Researcher: The target is a Sel1 repeat family protein from Neisseria sp. 3986, possibly one domain of it. Its sequence is: MNFTPRKLLAPAAAALLCLSAPAPAGPADFKAAETAYESGNYTETFRLLLPEAGQGDAVAQYLIGVKYMTGDGVPQDYGQALTWFRKAAEQGAAIAQITIGAMYFSGEGVPQDFAQAFTWYRKAAEQGVARAQYSIGTMYALGKGVQQDFGQARFWLQKAAQNKNQEARNAALSALNDLNQMGR

The starting design is a 90-residue minibinder: DIYKFIVSYLFALKILLQEYPDMDEKEKDVLEDFGEFLVNGFSFDHDHDDDDSDDFKIKKSLLKSFKESDNPVEWIVKNWDKLKKAFKNP

This is the structural model for those sequences.
């Protein structure tokens, strides 16, 4: 009777980085793009990444989104940034999902929209990302972008409190304690 | 500023997975845990009110060294044994 329940702990970390790589014959140019980036040649970095992003590489898509958001190597364009982040996020890139959520939550580059922020954070939270689980837990507790629901708040904060990262656990446990103090 | 280090890490990750295809799942977990610590270190990082355990100090020291590196890929390879010790599953 050999049972190993520990398999459930790995999926959260893998999802953060979007390792759903297509065929491994992929991009020889990541090394060249990295060299250009580290030397400050952001125009060349963009030129090298764009074909890979166009072929569907989620890391390249996210990196192109960052370049549009920061204006490094291309004129800043939050609309294009969101377009490229969305491509990566729809492939399951949790970092892109969190980034889109944060843009809508803060109103950076897009009009503030807590309902959209919640939708994107929930996608990352369902992949086990503790920061996203904490975010939607507090959004449920406050009724921000979603109808207030303390049961859902507790559920997601408890998931975040199971993360192996101690800082994520402590933040979630503190929020759970706040709910307990409110009699919720 | 945080995006600079996330970008550098994502480049390093992509290159390492291509150059070391025999990396097993435990080794991939080390890279993922380091990446998560990097991202959370900018999100949840608190100064002296944080956990100052020896384990956490080692992780913060590695993060600082990574931030100061000129070549993230070479840094990860050079520090691989330290990363495995710091980020192995208990």

Where does it sit?

Modeller: Every structure and binding outcome here is predicted, and none is measured. The site is mostly helical. The binder's first helix lies against target residues including Phe30, Tyr37 and Leu63, while its second helix and the following loop reach target Ala13, Arg131 and the stretch around Glu167. Each mutant is made from, and compared with, the best design so far, called the reference.

Researcher: Would the mutant that changes binder lysine 14 to tyrosine bind the target better or worse than the reference?

Modeller: Far worse, by prediction. Lys14, in the first helix, rests against target Phe30 and forms a salt bridge with Asp57. The mutant cannot be placed reliably, so lost charge and added bulk are only plausible causes.

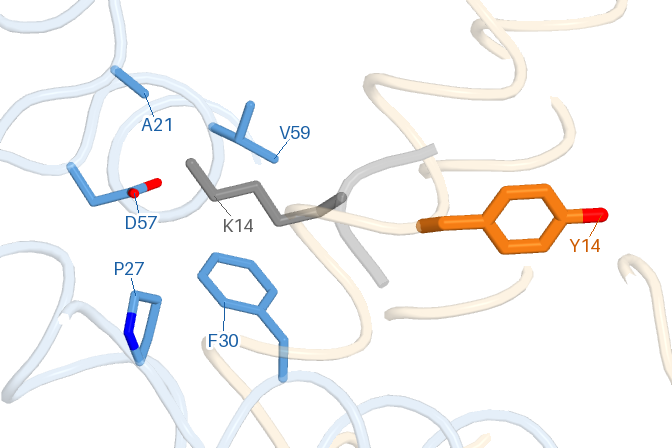
Lysine 14 to tyrosine, overlaid on the earlier pose near target Phe30 and Asp57, with the old side chain gray, the new one orange and target residues blue. Throughout, dashed lines are the polar contacts of just the one model drawn; the description keeps to bonds found in a majority of the models.

Researcher: Does leucine 17 to proline give the target a stronger partner?

Modeller: No, an equivalent one is predicted, so the reference stays. The first helix loses this position's contact with target Leu19, which appears dispensable. Elsewhere, binder Val73 meets target Glu34 and binder Pro72 leaves Glu38.

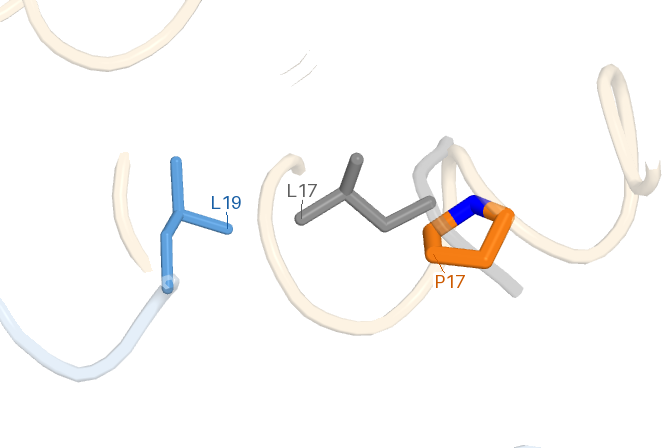
Leucine 17 to proline, beside target Leu19.

Researcher: What would you anticipate from aspartate 50 to methionine with proline 72 to leucine?

Modeller: Essentially no change in modelled binding, and neither edit is kept. Loop position 50 has no lasting target contact either way. In the fourth helix, Leu72 gives up proline's packing against target Glu38. Other contacts shift, perhaps compensating: binder Asn40 gains a hydrogen bond to target Asn165, while binder Phe56 leaves Glu167.

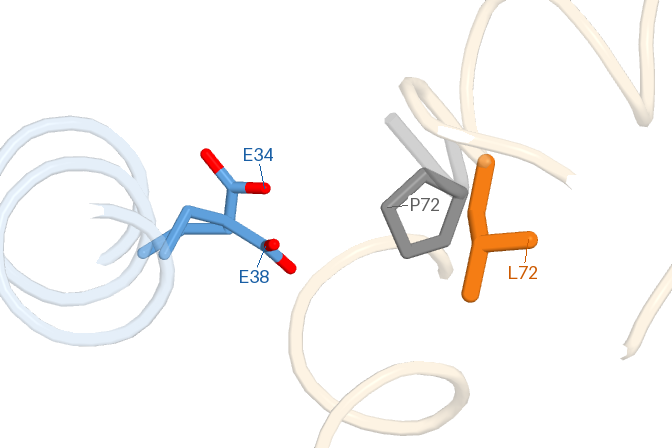
Proline 72 to leucine, near target Glu34 and Glu38.

Researcher: Does lysine 14 to leucine enhance affinity?

Modeller: No, predicted affinity is diminished. Leucine touches target Phe30 and Val59 but cannot pair with Asp57, and other first-helix contacts with target Leu17, Leu19 and Phe30 disappear. Together with the tyrosine result, this suggests that the positive charge matters.

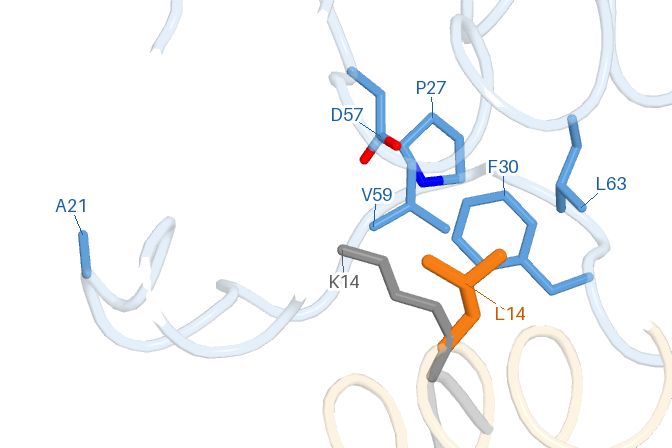
Lysine 14 to leucine, among target Phe30, Asp57 and Val59.

Researcher: Does lysine 14 to tyrosine with aspartate 29 to serine undermine what the reference does well?

Modeller: Yes, it severely undermines predicted binding, leaving no dependable pose. Binder Asp29, in the second helix, has no stable target contact to lose. Tyrosine alone already does comparable harm, and serine evidently fails to rescue it.

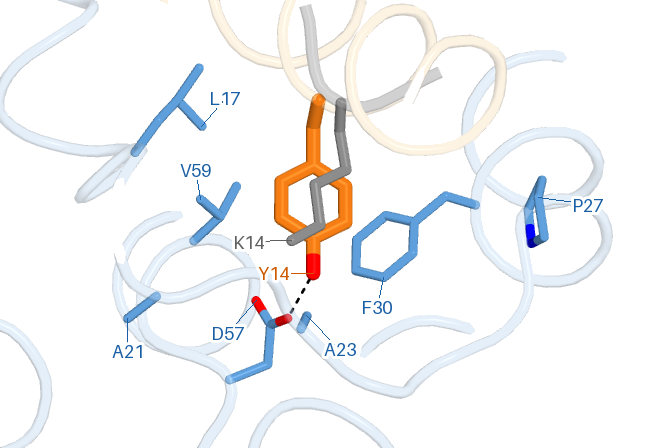
Lysine 14 to tyrosine, with target Phe30, Asp57 and Val59.

Researcher: Would glutamate 19 to histidine with phenylalanine 44 to tryptophan bind better or worse than the reference?

Modeller: Much worse, as computed. Binder Glu19 forms a salt bridge from the first helix to target Lys31, and loop residue Phe44 nestles among target Arg131, Glu167, Ala168 and Ala171. Histidine may break the bridge, or tryptophan may crowd that recess, but the mutant's placement is uncertain and the edits cannot be separated.

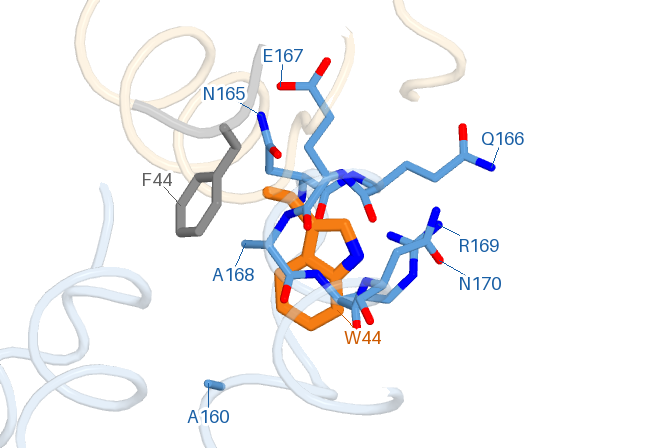
Phenylalanine 44 to tryptophan, overlaid on the earlier pose near target Glu167 and Ala168.

Researcher: Could aspartate 70 to lysine with proline 72 to glutamate make a stronger partner?

Modeller: No, a far weaker one is predicted, with no trustworthy pose. Binder Asp70, in a loop, only grazes target Glu38, while Pro72 leans against it. Since leucine is tolerated at 72, losing proline seems an insufficient explanation. Glutamate might repel Glu38, though the lysine could also be responsible.

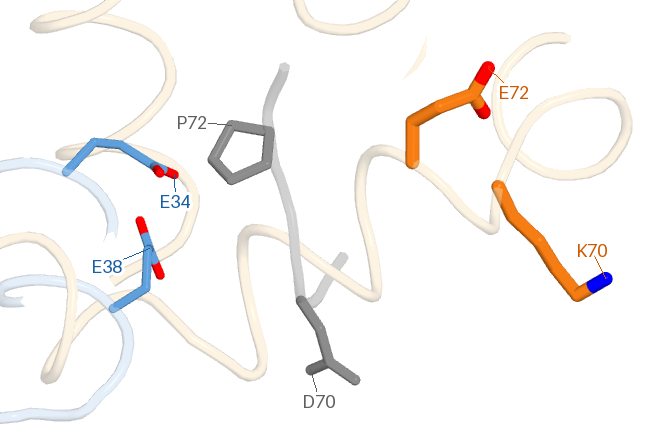
Proline 72 to glutamate and aspartate 70 to lysine, near target Glu34 and Glu38.

Researcher: What do you expect from phenylalanine 11 to tryptophan with phenylalanine 37 to valine?

Modeller: A steep decline in predicted binding. Binder Phe11, in the first helix, fills a pocket lined by target Phe30, Ala33, Glu34, Tyr37, Leu49 and Leu63. Binder Phe37, in the second, just brushes target Asn165. Tryptophan may overfill the pocket, or valine may loosen the binder's fold; there is no reliable pose to consult. The starting design remains the reference.

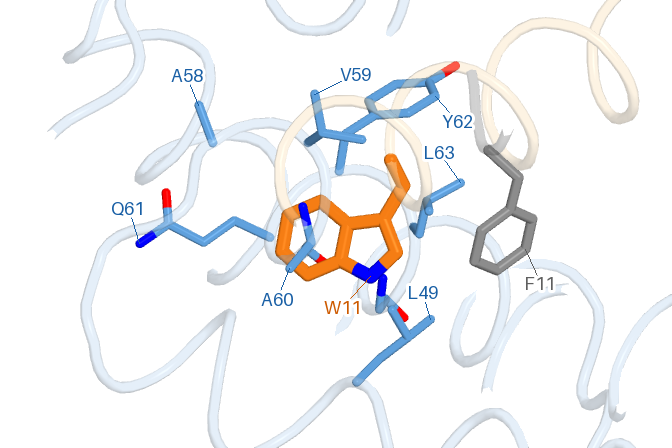
Phenylalanine 11 to tryptophan, overlaid on the earlier pose near target Leu49 and Leu63.

Researcher: Does serine 8 to arginine with glutamate 32 to serine show enhanced affinity?

Modeller: Yes, computed affinity is enhanced, and this mutant becomes the reference. In the first helix, Arg8 turns a hydrogen bond with target Glu38 into a salt bridge. In the second, Glu32 lies against target Ala13, Ala14 and Leu17, whereas Ser32 touches Ala13 and hydrogen-bonds to its backbone. Pairing opposite charges could help, as could removing a charge from a nonpolar patch, so neither edit gets sole credit.

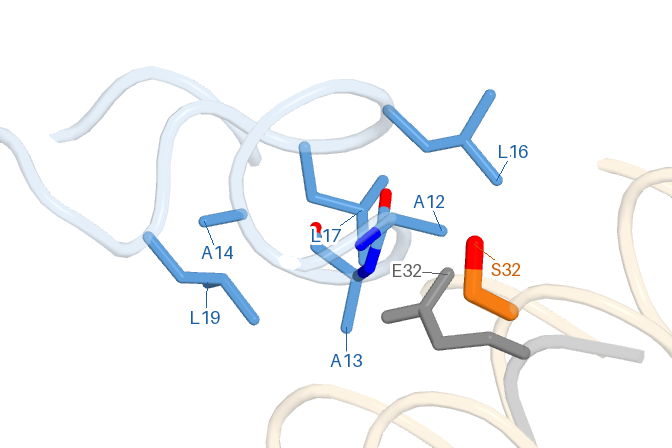
Glutamate 32 to serine, near target Ala13, Ala14 and Leu17.

Researcher: Does valine 73 to serine undermine that reference?

Modeller: No, it builds on it in the predictions and is carried forward. Val73, in the fourth helix, has no persistent target contact, while Ser73 hydrogen-bonds to target Glu34 through both backbone and side chain. A small hydrogen-bond donor seems to suit that carboxylate. Binder Ile6 also gains contact with target Tyr62.

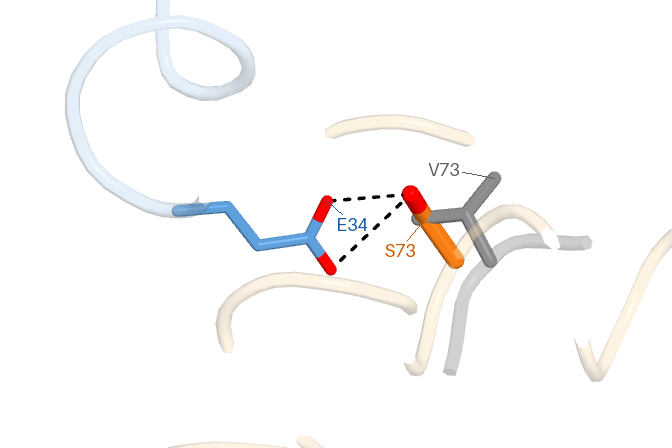
Valine 73 to serine, beside target Glu34.

Researcher: Would phenylalanine 11 to leucine with serine 43 to threonine bind better or worse?

Modeller: Better, by prediction, and both edits join the reference. Leu11 keeps target Ala33, Glu34, Tyr37 and Leu63 but no longer reaches Phe30, Thr45 or Leu49. Thr43, in the second helix, retains serine's hydrogen bond and packing with target Arg131. Binder Glu19 loses its bridge to target Lys31. These contacts do not explain the gain.

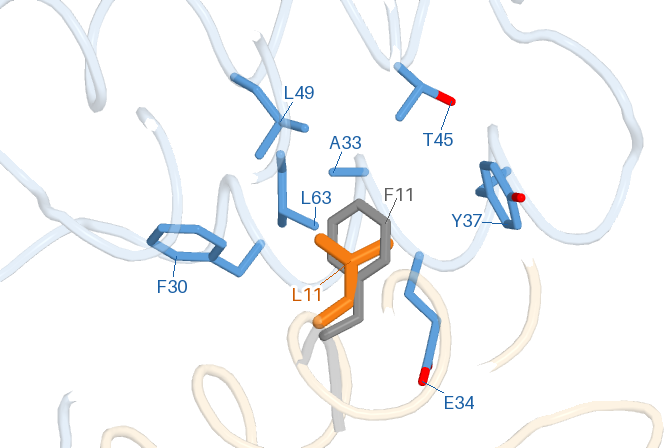
Phenylalanine 11 to leucine, among target Phe30, Tyr37 and Leu63.

Researcher: Does valine 39 to isoleucine with asparagine 40 to leucine make a stronger partner?

Modeller: No, an equivalent one as modelled, so neither is kept. In the second helix, Ile39 settles against target Leu16 and Ile95, where valine only skims Ile95. Leu40 keeps target Asn165 and adds Arg131. Hydrogen bonds to target Lys164, Gln166 and Glu167 vanish elsewhere, possibly offsetting the extra packing.

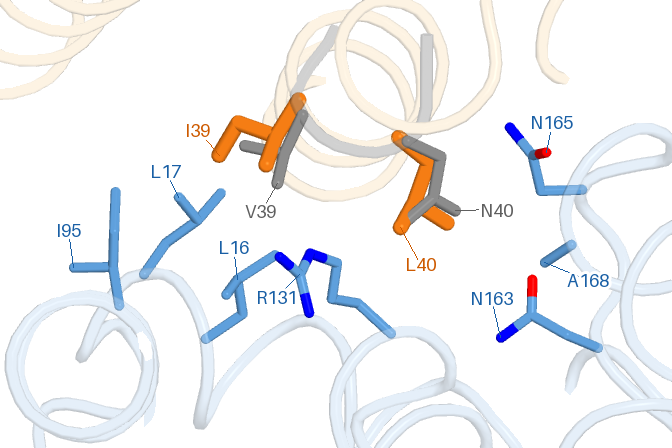
Valine 39 to isoleucine and asparagine 40 to leucine, near target Ile95, Arg131 and Asn165.

Researcher: What outcome would you anticipate for histidine 48 to aspartate?

Modeller: Essentially no predicted change, and the reference stands. Neither side chain at this loop position steadily engages the target. Binder Glu74 gains a salt bridge with target Lys31, while binder Asn89 loses its hydrogen bond to Lys164.

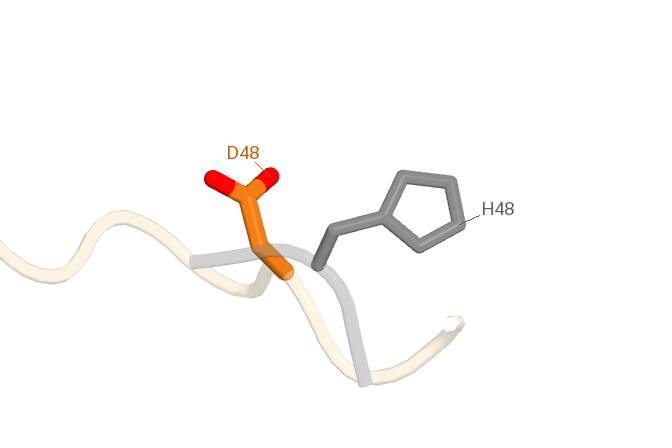
Histidine 48 to aspartate, with no target residue close enough to draw.

Researcher: Is affinity enhanced by histidine 46 to methionine with proline 90 to aspartate?

Modeller: No, predicted affinity is comparable, and both loop edits are dropped. Met46 adds contact with target Glu167, apparently to little effect, while position 90 makes no regular contact before or after.

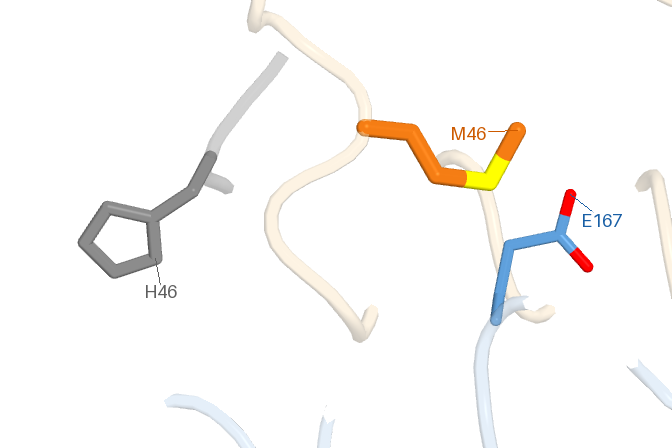
Histidine 46 to methionine near target Glu167, with the old binder overlaid on the new pose.

Researcher: Does glycine 35 to tryptophan with serine 53 to asparagine undermine the reference?

Modeller: Yes, predicted binding falls sharply, and no convincing pose emerges. Binder Gly35 has no settled target contact, but a large ring there could disrupt packing around the second helix. Loop residue Ser53 hydrogen-bonds to target Gln166 through backbone and side chain, which asparagine might disturb. Either edit could be responsible.

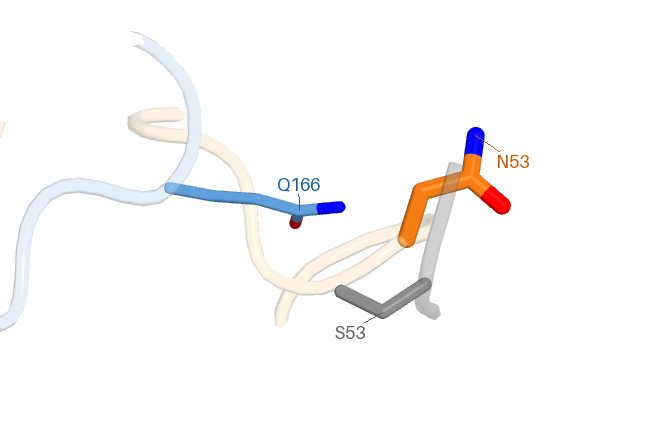
Serine 53 to asparagine, beside target Gln166.

Researcher: Which design comes out best overall?

Modeller: The one carrying Arg8, Leu11, Ser32, Thr43 and Ser73. It is predicted to bind far better than the start, with a confidently modelled interface: DIYKFIVRYLLALKILLQEYPDMDEKEKDVLSDFGEFLVNGFTFDHDHDDDDSDDFKIKKSLLKSFKESDNPSEWIVKNWDKLKKAFKNP

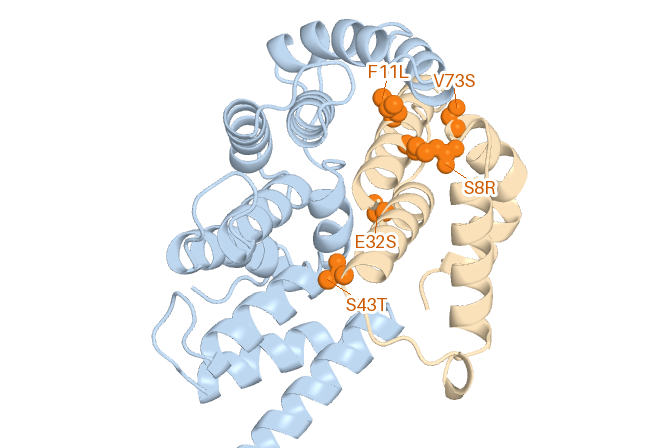
The final complex, with the target pale blue, the binder pale orange and side chains that differ from the start as orange spheres.

Researcher: What does this target want from a binder?

Modeller: The predictions favor a hydrophobic first-helix face, with binder Tyr3, Ile6, Val7, Leu10 and Leu11 covering the surface around target Tyr37, Tyr62, Leu63 and Val66. Positive side chains flank it: Lys14 for target Asp57 and, less certainly, Arg8 for Glu38. Small hydroxyl side chains at binder positions 32, 43, 53 and 73 hydrogen-bond to target Ala13, Arg131, Gln166 and Glu34 respectively, though only Ser73's benefit is isolated. Binder Phe44 supplies aromatic packing near target Ala168.

They disfavor replacing Lys14 with an uncharged residue. Tryptophan at 11, 35 or 44 and glutamate at 72 also look risky, although each comes paired with another edit. Extra contacts alone do not ensure better predicted binding.